User: The target is translation initiation factor 5A: MTDEGETKKVACSSLKIGSYIVMDGAACKVVDIQVSRPGKHGHAKARITAVGLLDDKKRVEVMPGHDMVDTPIIGKKTAQVLSITGDVANVMDVDTYETFELPIPGELQGQVVEGAQVLYWQVLTERVMKQLK

The starting nanobody, numbered sequentially along its chain, is: QVQLVETGGGLVQPGGSLRLSCTASGFYFFIYTMNWVRQAPGKGLEWLSGIRDDGDTTYYADSVKGRFTISRDNAKNTLYLQMNSLQPDDTAVYFCARSKYTGSYGDLAYWGQGTQVTVSS

Here is the predicted structure of the unmutated complex.
Amino acid sequence: MTDEGETKKVACSSLKIGSYIVMDGAACKVVDIQVSRPGKHGHAKARITAVGLLDDKKRVEVMPGHDMVDTPIIGKKTAQVLSITGDVANVMDVDTYETFELPIPGELQGQVVEGAQVLYWQVLTERVMKQLK
Amino acid sequence: QVQLVETGGGLVQPGGSLRLSCTASGFYFFIYTMNWVRQAPGKGLEWLSGIRDDGDTTYYADSVKGRFTISRDNAKNTLYLQMNSLQPDDTAVYFCARSKYTGSYGDLAYWGQGTQVTVSS
């Protein structure tokens, strides 16, 4: 079984600043949307600028406003910390019992201890520790 | 290119206050968690505080909780640290730092050059 996360399709017109979108196979966060109606036919086009969550790259796409786009399904999950080595936690998902490593973000260092529960996000194939529970 | 520039350091007496600022450029400031880190003379780096992109979710190291307040102004691309009740142990170079990715994933990858804070009678 792969660790790939799921996506869903949403209408391009439903996107807003801060929405998530998949561009070139990468999960991204929308930072700018400019909508125009070029030409006499009135079909809206959207110019979407987004930044990759895990690679920090800016991407720009222009598409018709009626198009469907892929968005990552963000899995919001809970894991228990089994051990800590440096700034990495070895954790176990409390529902699936799968074990894996999660980097501890700077804002949580010193607060994450063995036995704690943490919220993490599954985004496509990646997992990101978000907060203590 | 990512730039972070800290200002507001200086000499202050014990019990005093300072407000540090960090001006950001070269990236979309408003989508990143921002952090303050300090380094006392001869010591390692000490993470102090973080603030998420929403400006409302804040985190503090126990050593500064209750004395320091982190804030941000996304319209001005500026991060702040209000430091109260300063003591000689707070003497350090203070750095503004950004996470490598918007999801708070991994190391603090981008740093300013720091501003010196000296607390002395």
């Amino acid at each position: 079984m792969t660790d790939e996360g799921e996506t869903k399709k949403v209408a391009c017109s439903s996107l807003k600043i801060g929405s998530y979108i998949v561009m070139d196979g990468a999960a991204c966060k929308v930072v700018d949307i400019q909508v125009s109606r070029p030409g006499k036919h009135g079909h809206a086009k959207a110019r979407i600028t987004a930044v990759g969550l895990l690679d920090d790259k800016k991407r720009v796409e222009v598409m018709p406003g009626h198009d469907m786009v892929d968005t990552p399904i963000i899995g919001k999950k809970t894991a228990q910390v089994l051990s800590i080595t440096g700034d990495v936690a070895n954790v176990m998902d409390v529902d699936t019992y799968e074990t894996f490593e999660l980097p501890i973000p700077g804002e949580l260092q010193g607060q994450v201890v063995e036995g704690a529960q943490v919220l993490y996000w599954q985004v496509l194939t990646e997992r990101v520790m978000k907060q203590l529970k | 290119q990512v730039q972070l520039v800290e200002t507001g350091g200086g000499l202050v007496q014990p019990g005093g206050s300072l407000r540090l600022s960090c001006t950001a450029s070269g990236f979309y400031f408003f989508i990143y968690t921002m952090n303050w880190v300090r380094q006392a003379p001869g010591k390692g780096l000490e993470w102090l505080s973080g603030i998420r992109d929403d400006g409302d979710t804040t985190y503090y190291a126990d050593s500064v909780k209750g004395r320091f307040t982190i804030s941000r102004d996304n319209a001005k691309n500026t991060l702040y640290l209000q430091m109260n009740s300063l003591q000689p142990d707070d003497t350090a170079v203070y750095f503004c730092a950004r996470s490598k990715y918007t999801g708070s994933y991994g190391d603090l990858a981008y740093w300013g050059q720091g501003t010196q804070v000296t607390v002395s009678s």

Advisor: All structures and outcomes here are computed rather than measured, with each substitution judged by its predicted interface.

User: What does Y28S do in the binder's CDR1?

Advisor: Predicted affinity falls sharply with Y28S. In the parent, Y28 lies against target V31 and V51, whereas the serine mutant has no reliable placement. Losing the ring's cover over these valines is the likely cause.

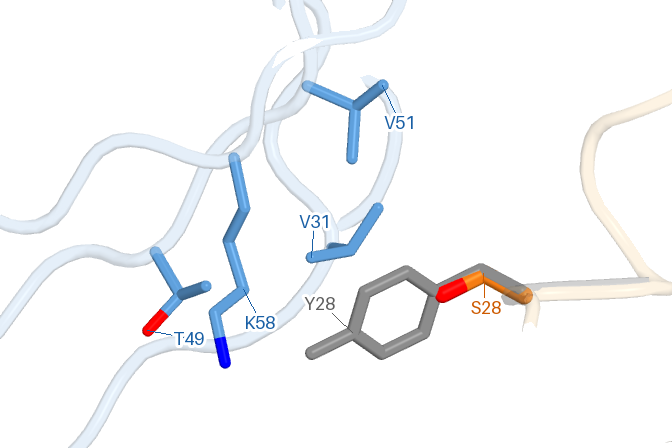
Y28S is laid onto the parent's pose, with the old side chain gray, the new one orange, and target V31, T49, V51 and K58 blue. Dashes in these pictures mark polar contacts in a single prediction; only those that persist from model to model count as bonds in the text.

User: And Y101V, in CDR3?

Advisor: Y101V is predicted to be tolerated, without a gain, so the parent stays. Tyrosine contacts target L54, D55 and D56, while valine keeps only L54, suggesting that the ring's wider reach adds little.

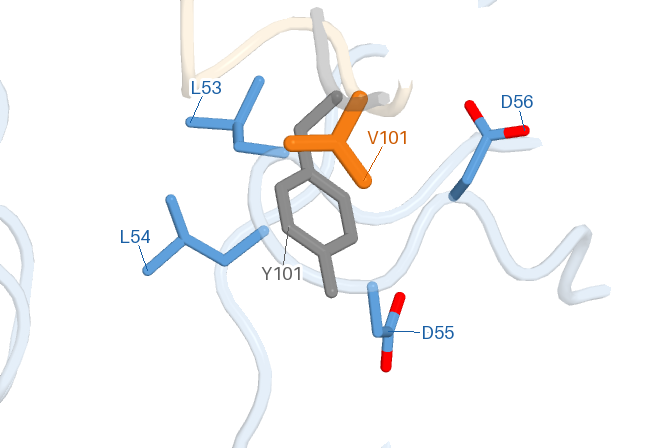
Y101V is shown with target L53, L54, D55 and D56.

User: What about I31V in CDR1?

Advisor: The I31V mutant is far less likely to bind, by the model. Isoleucine rests on target K29, V31 and V51, and with valine the binding pose becomes uncertain. Only a methylene group is removed, so the fit here may be very close.

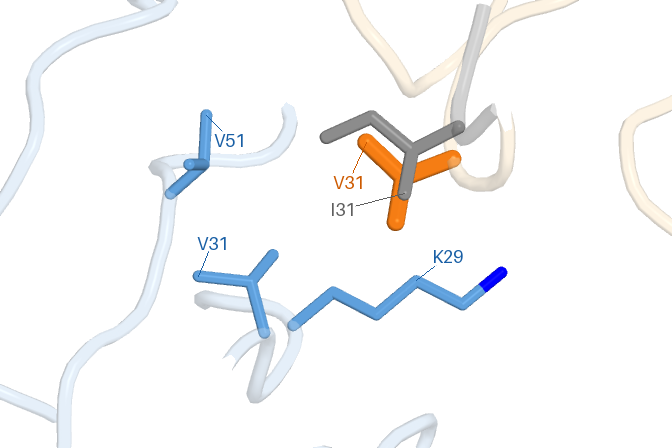
I31V appears beside target K29, V31 and V51.

User: How does K100Y fare in CDR3?

Advisor: K100Y comes out behind in the prediction. Lysine only grazes target D56, yet the tyrosine mutant cannot be placed with confidence. That faint original contact does not explain the loss.

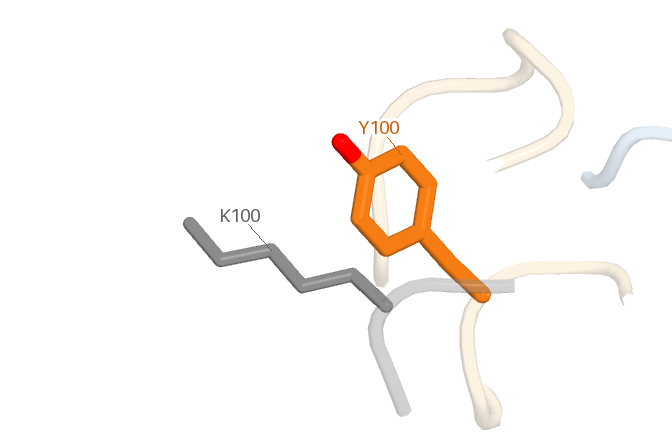
K100Y is shown with no target residue near enough to draw.

User: What happens with Y32F in CDR1?

Advisor: Y32F is predicted to be very damaging. Tyrosine both leans on target D56 and hydrogen-bonds to it, and with phenylalanine no dependable complex emerges. Since only the hydroxyl is removed, that hydrogen bond probably matters a great deal.

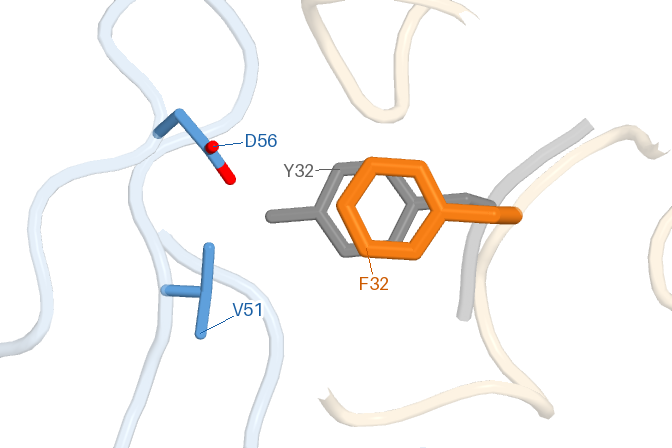
Y32F is drawn with target V51 and D56.

User: And Y101H?

Advisor: Predicted affinity falls with Y101H. Tyrosine's contacts with target L54, D55 and D56 give way to an unsettled pose. Valine is tolerated here, so smaller size alone cannot be the reason, and the cause remains unclear.

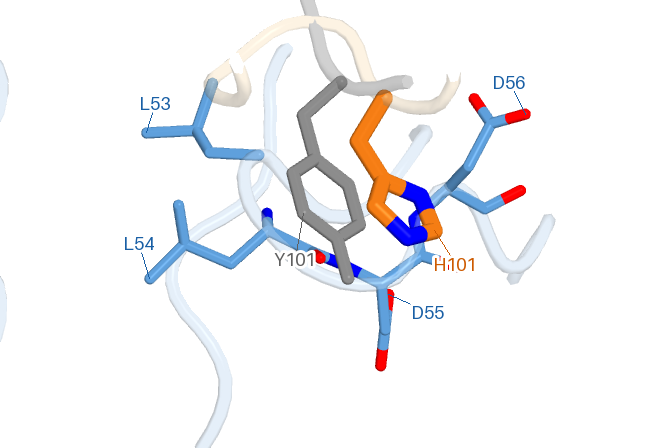
Y101H is shown near target L53, L54, D55 and D56.

User: What does T33W do in CDR1?

Advisor: T33W lands far behind the parent in the prediction. Threonine just brushes target E107, and the mutant has no convincing docked arrangement. There may be too little room for an indole ring.

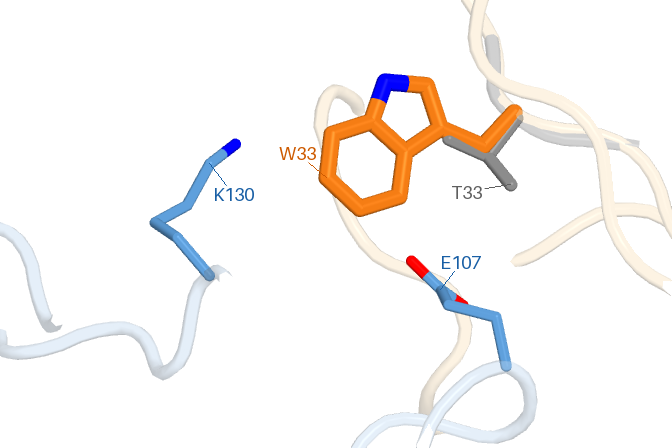
T33W is overlaid on the parent's pose beside target E107 and K130.

User: How about Y59Q in CDR2?

Advisor: Y59Q leaves predicted affinity about level, and the parent is retained. Tyrosine sits against target E107 and L108, whereas glutamine scarcely reaches L108. Binder Y105 also shifts from target P103 to K130. The ring at binder position 59 seems dispensable.

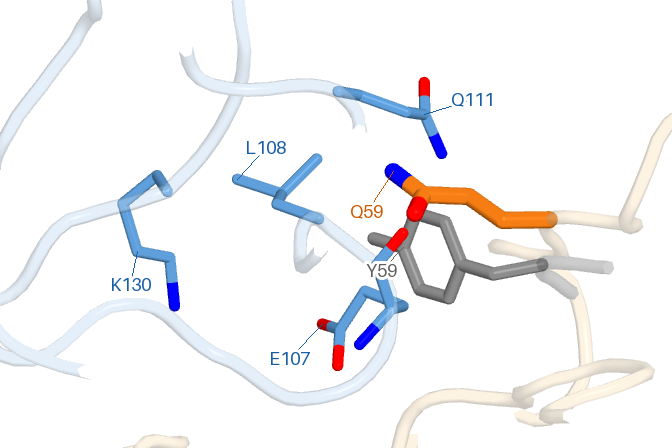
Y59Q appears with target E107, L108, Q111 and K130.

User: And K100N?

Advisor: By the model, K100N is about as likely to bind as the parent, and it is not kept. Asparagine, like lysine, only skims target D56. Elsewhere, binder Y59 gains a hydrogen bond to the target K130 backbone, and binder Y101 trades target L54 and D55 for K29. Position 100 apparently needs no positive charge, although it does not accept tyrosine.

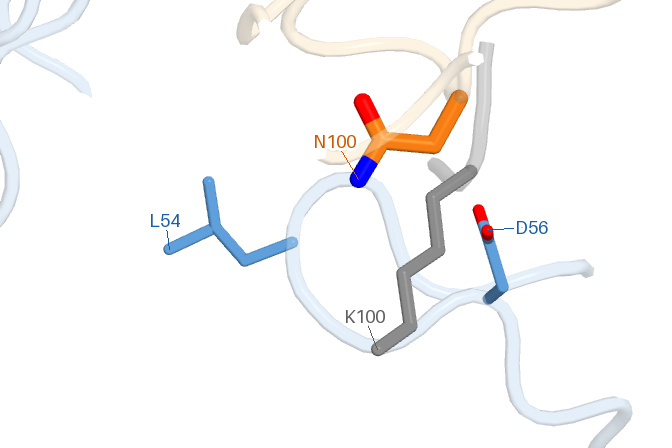
K100N is shown near target L54 and D56, with the parent laid onto the mutant's pose.

User: What about F30W in CDR1?

Advisor: F30W is predicted to be damaging. Phenylalanine nestles against target I17 and V31, while tryptophan leaves the binder's placement in doubt. This hydrophobic spot may fit the smaller ring better.

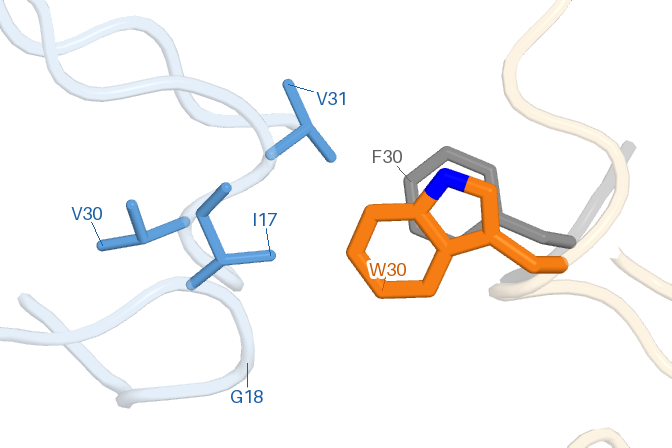
F30W is drawn with target I17, G18, V30 and V31.

User: How does Y101N fare?

Advisor: Predicted affinity rises with Y101N, and this mutant becomes the parent. Where tyrosine contacts target L54, D55 and D56, asparagine contacts L53, L54 and D56 and hydrogen-bonds to the L54 backbone. Binder T102 also gains a main-chain hydrogen bond with the backbone of target L53. The short amide plausibly has the geometry to pair with this target loop, which tyrosine, valine and histidine may lack.

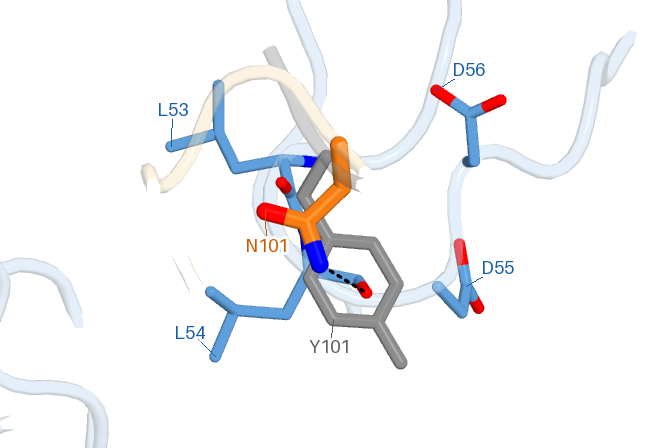
Y101N is shown beside target L53, L54, D55 and D56.

User: What does G103I do in CDR3?

Advisor: G103I comes out ahead in the prediction and joins Y101N in the parent. Glycine offers a backbone hydrogen bond to target L53. In place of that, isoleucine lies against target L53, L54, W121 and V128. Binder R52 loses its hydrogen bond and packing with target K130, and binder Y59 leaves target L108. Burying the hydrophobic patch appears to outweigh those losses.

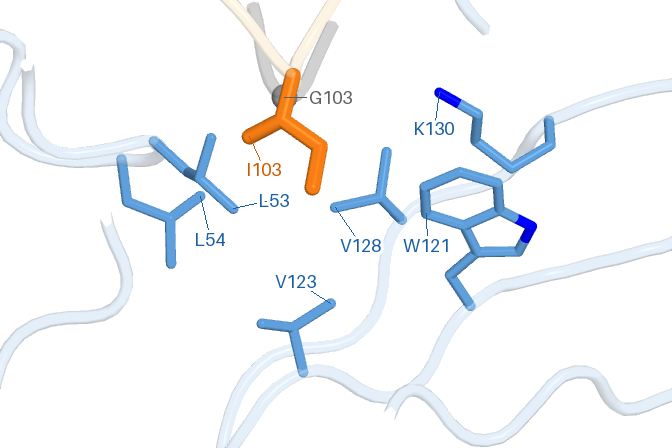
G103I appears among target L53, L54, W121, V123, V128 and K130.

User: And T102P with Y105G, both in CDR3?

Advisor: Together, T102P and Y105G are predicted to be advantageous, and both are carried forward. Threonine lightly touches target G52, L53 and D56, while proline settles against these and V51. Y105G gives up packing with target E107 and K130 and a hydrogen bond to K130, leaving a faint touch on E107.

Hydrogen bonds also appear from binder R52 to target Q131, from binder Y59 to the target K130 backbone, and between the backbones of binder I103 and target L53. Proline may stiffen the loop while glycine lets it turn, but neither can be credited alone.

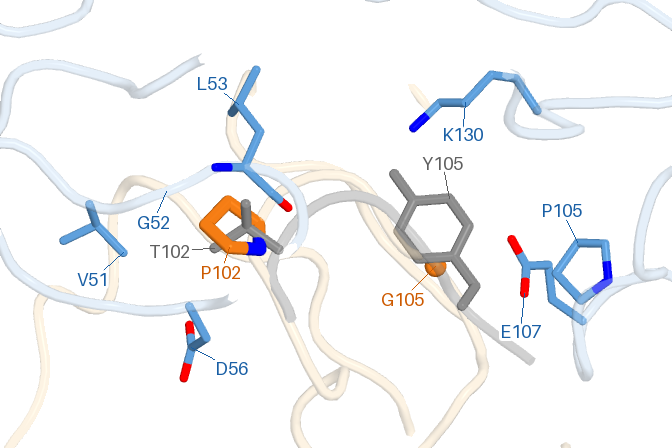
T102P and Y105G are shown with target V51, G52, L53, D56, P105, E107 and K130.

User: What about T57L with Y59R in CDR2?

Advisor: T57L with Y59R is predicted to be neutral, so the parent stands. Leucine, like threonine, makes only glancing contact with target Q131. Arginine keeps tyrosine's contact with target E107 but lacks its hydrogen bond to the K130 backbone. As with Y59Q, this part of the binder looks permissive.

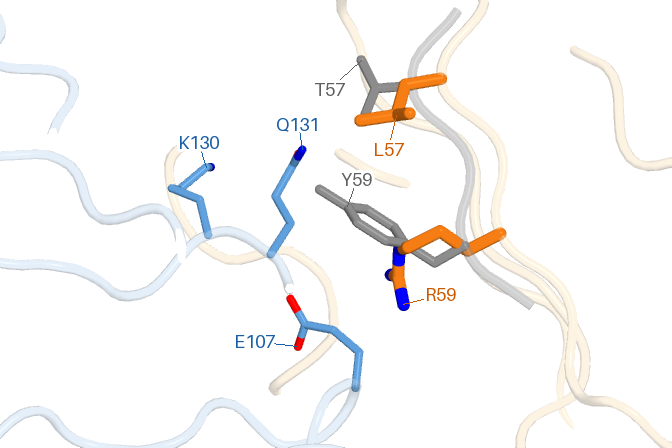
T57L and Y59R are drawn near target E107, K130 and Q131.

User: How does Y28T fare with D107Y in CDR3?

Advisor: Predicted affinity drops steeply for Y28T with D107Y. Threonine keeps target V31 but loses V51. Binder D107 grazes target P105, and its replacement finds no consistent partner. The hydrogen bonds from binder R52 to target Q131 and from binder Y59 to target K130 also disappear. The Y28S result makes the lost ring a plausible cause, though D107Y may contribute.

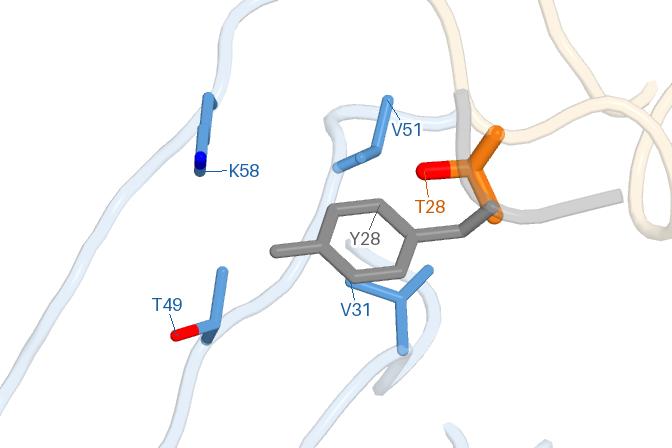
Y28T is shown with target V31, T49, V51 and K58.

User: And Y28I with D53Q in CDR2?

Advisor: The Y28I and D53Q mutant is much less likely to bind, by the model. The parent's Y28 covers target V31 and V51, and its D53 forms a salt bridge with target K29. Neither replacement holds a lasting contact. Packing and charge pairing vanish together, so their shares of the loss cannot be separated.

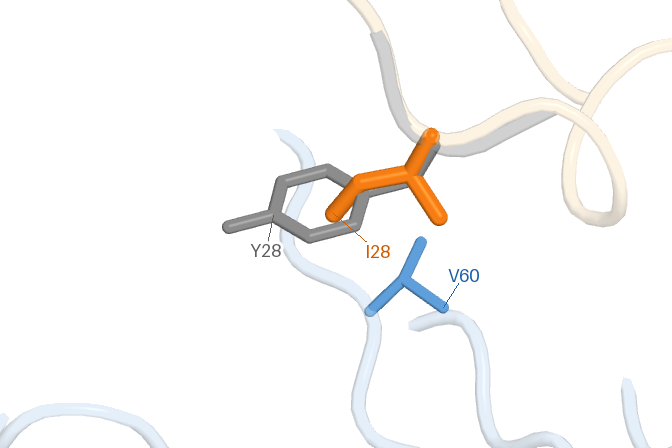
Y28I appears near target V60, with the parent laid onto the mutant's pose.

User: What happens with Y32V plus G106K in CDR3?

Advisor: Y32V with G106K falls behind the parent in the prediction. Valine loses tyrosine's packing and hydrogen bond with target D56. Lysine preserves glycine's backbone hydrogen bond to target E107, adds packing against target G106 and E107, and hydrogen-bonds to the target G106 backbone. Binder R52 and Y59, however, lose their hydrogen bonds to target Q131 and K130. Given Y32F, the missing hydroxyl is a reasonable suspect, but lysine's own effect is unknown.

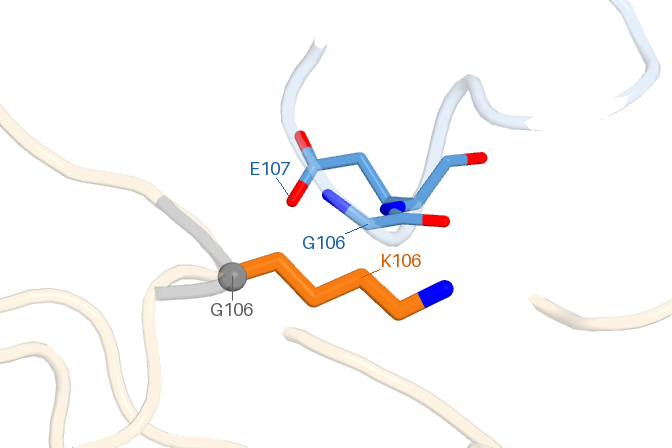
Binder G106K is drawn beside target G106 and E107.

User: Which design ranks highest, and what does this target want from a binder?

Advisor: The best design carries Y101N, T102P, G103I and Y105G. It comes out far ahead of the start in the prediction, with a confidently modelled interface: QVQLVETGGGLVQPGGSLRLSCTASGFYFFIYTMNWVRQAPGKGLEWLSGIRDDGDTTYYADSVKGRFTISRDNAKNTLYLQMNSLQPDDTAVYFCARSKNPISGGDLAYWGQGTQVTVSS

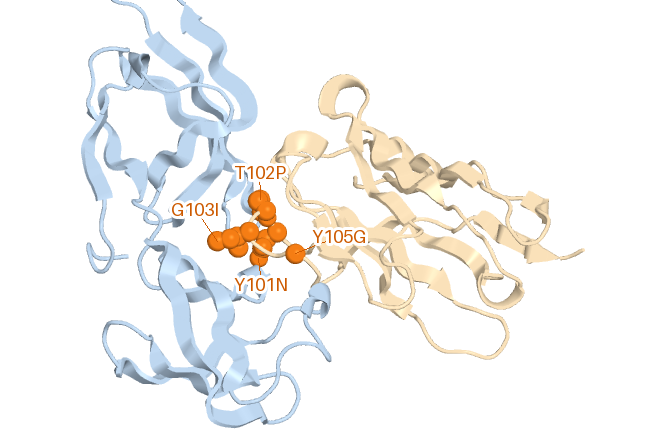
The whole complex is shown with the target pale blue, the binder pale orange, and side chains that differ from the start as orange spheres.

The predictions favor closely fitted hydrophobic side chains in CDR1, with Y28, F30 and I31 covering the target surface around I17, V31 and V51. The favored design also supplies partners for nearby charges: binder Y32 offers its hydroxyl and R98 its positive charge to target D56, while binder D53 pairs with target K29.

In CDR3, they favor a short amide at 101 to bond with the target L54 backbone, and a branched hydrophobic residue at 103 to cover target L53, L54, W121, V123 and V128. Proline at 102 and glycine at 105 are favored as a pair. Binder positions 57 and 59 look more forgiving.

The predictions argue against shrinking binder Y28 or I31, removing the Y32 hydroxyl, placing tryptophan at 30 or 33, and introducing tyrosine at 100 or histidine at 101.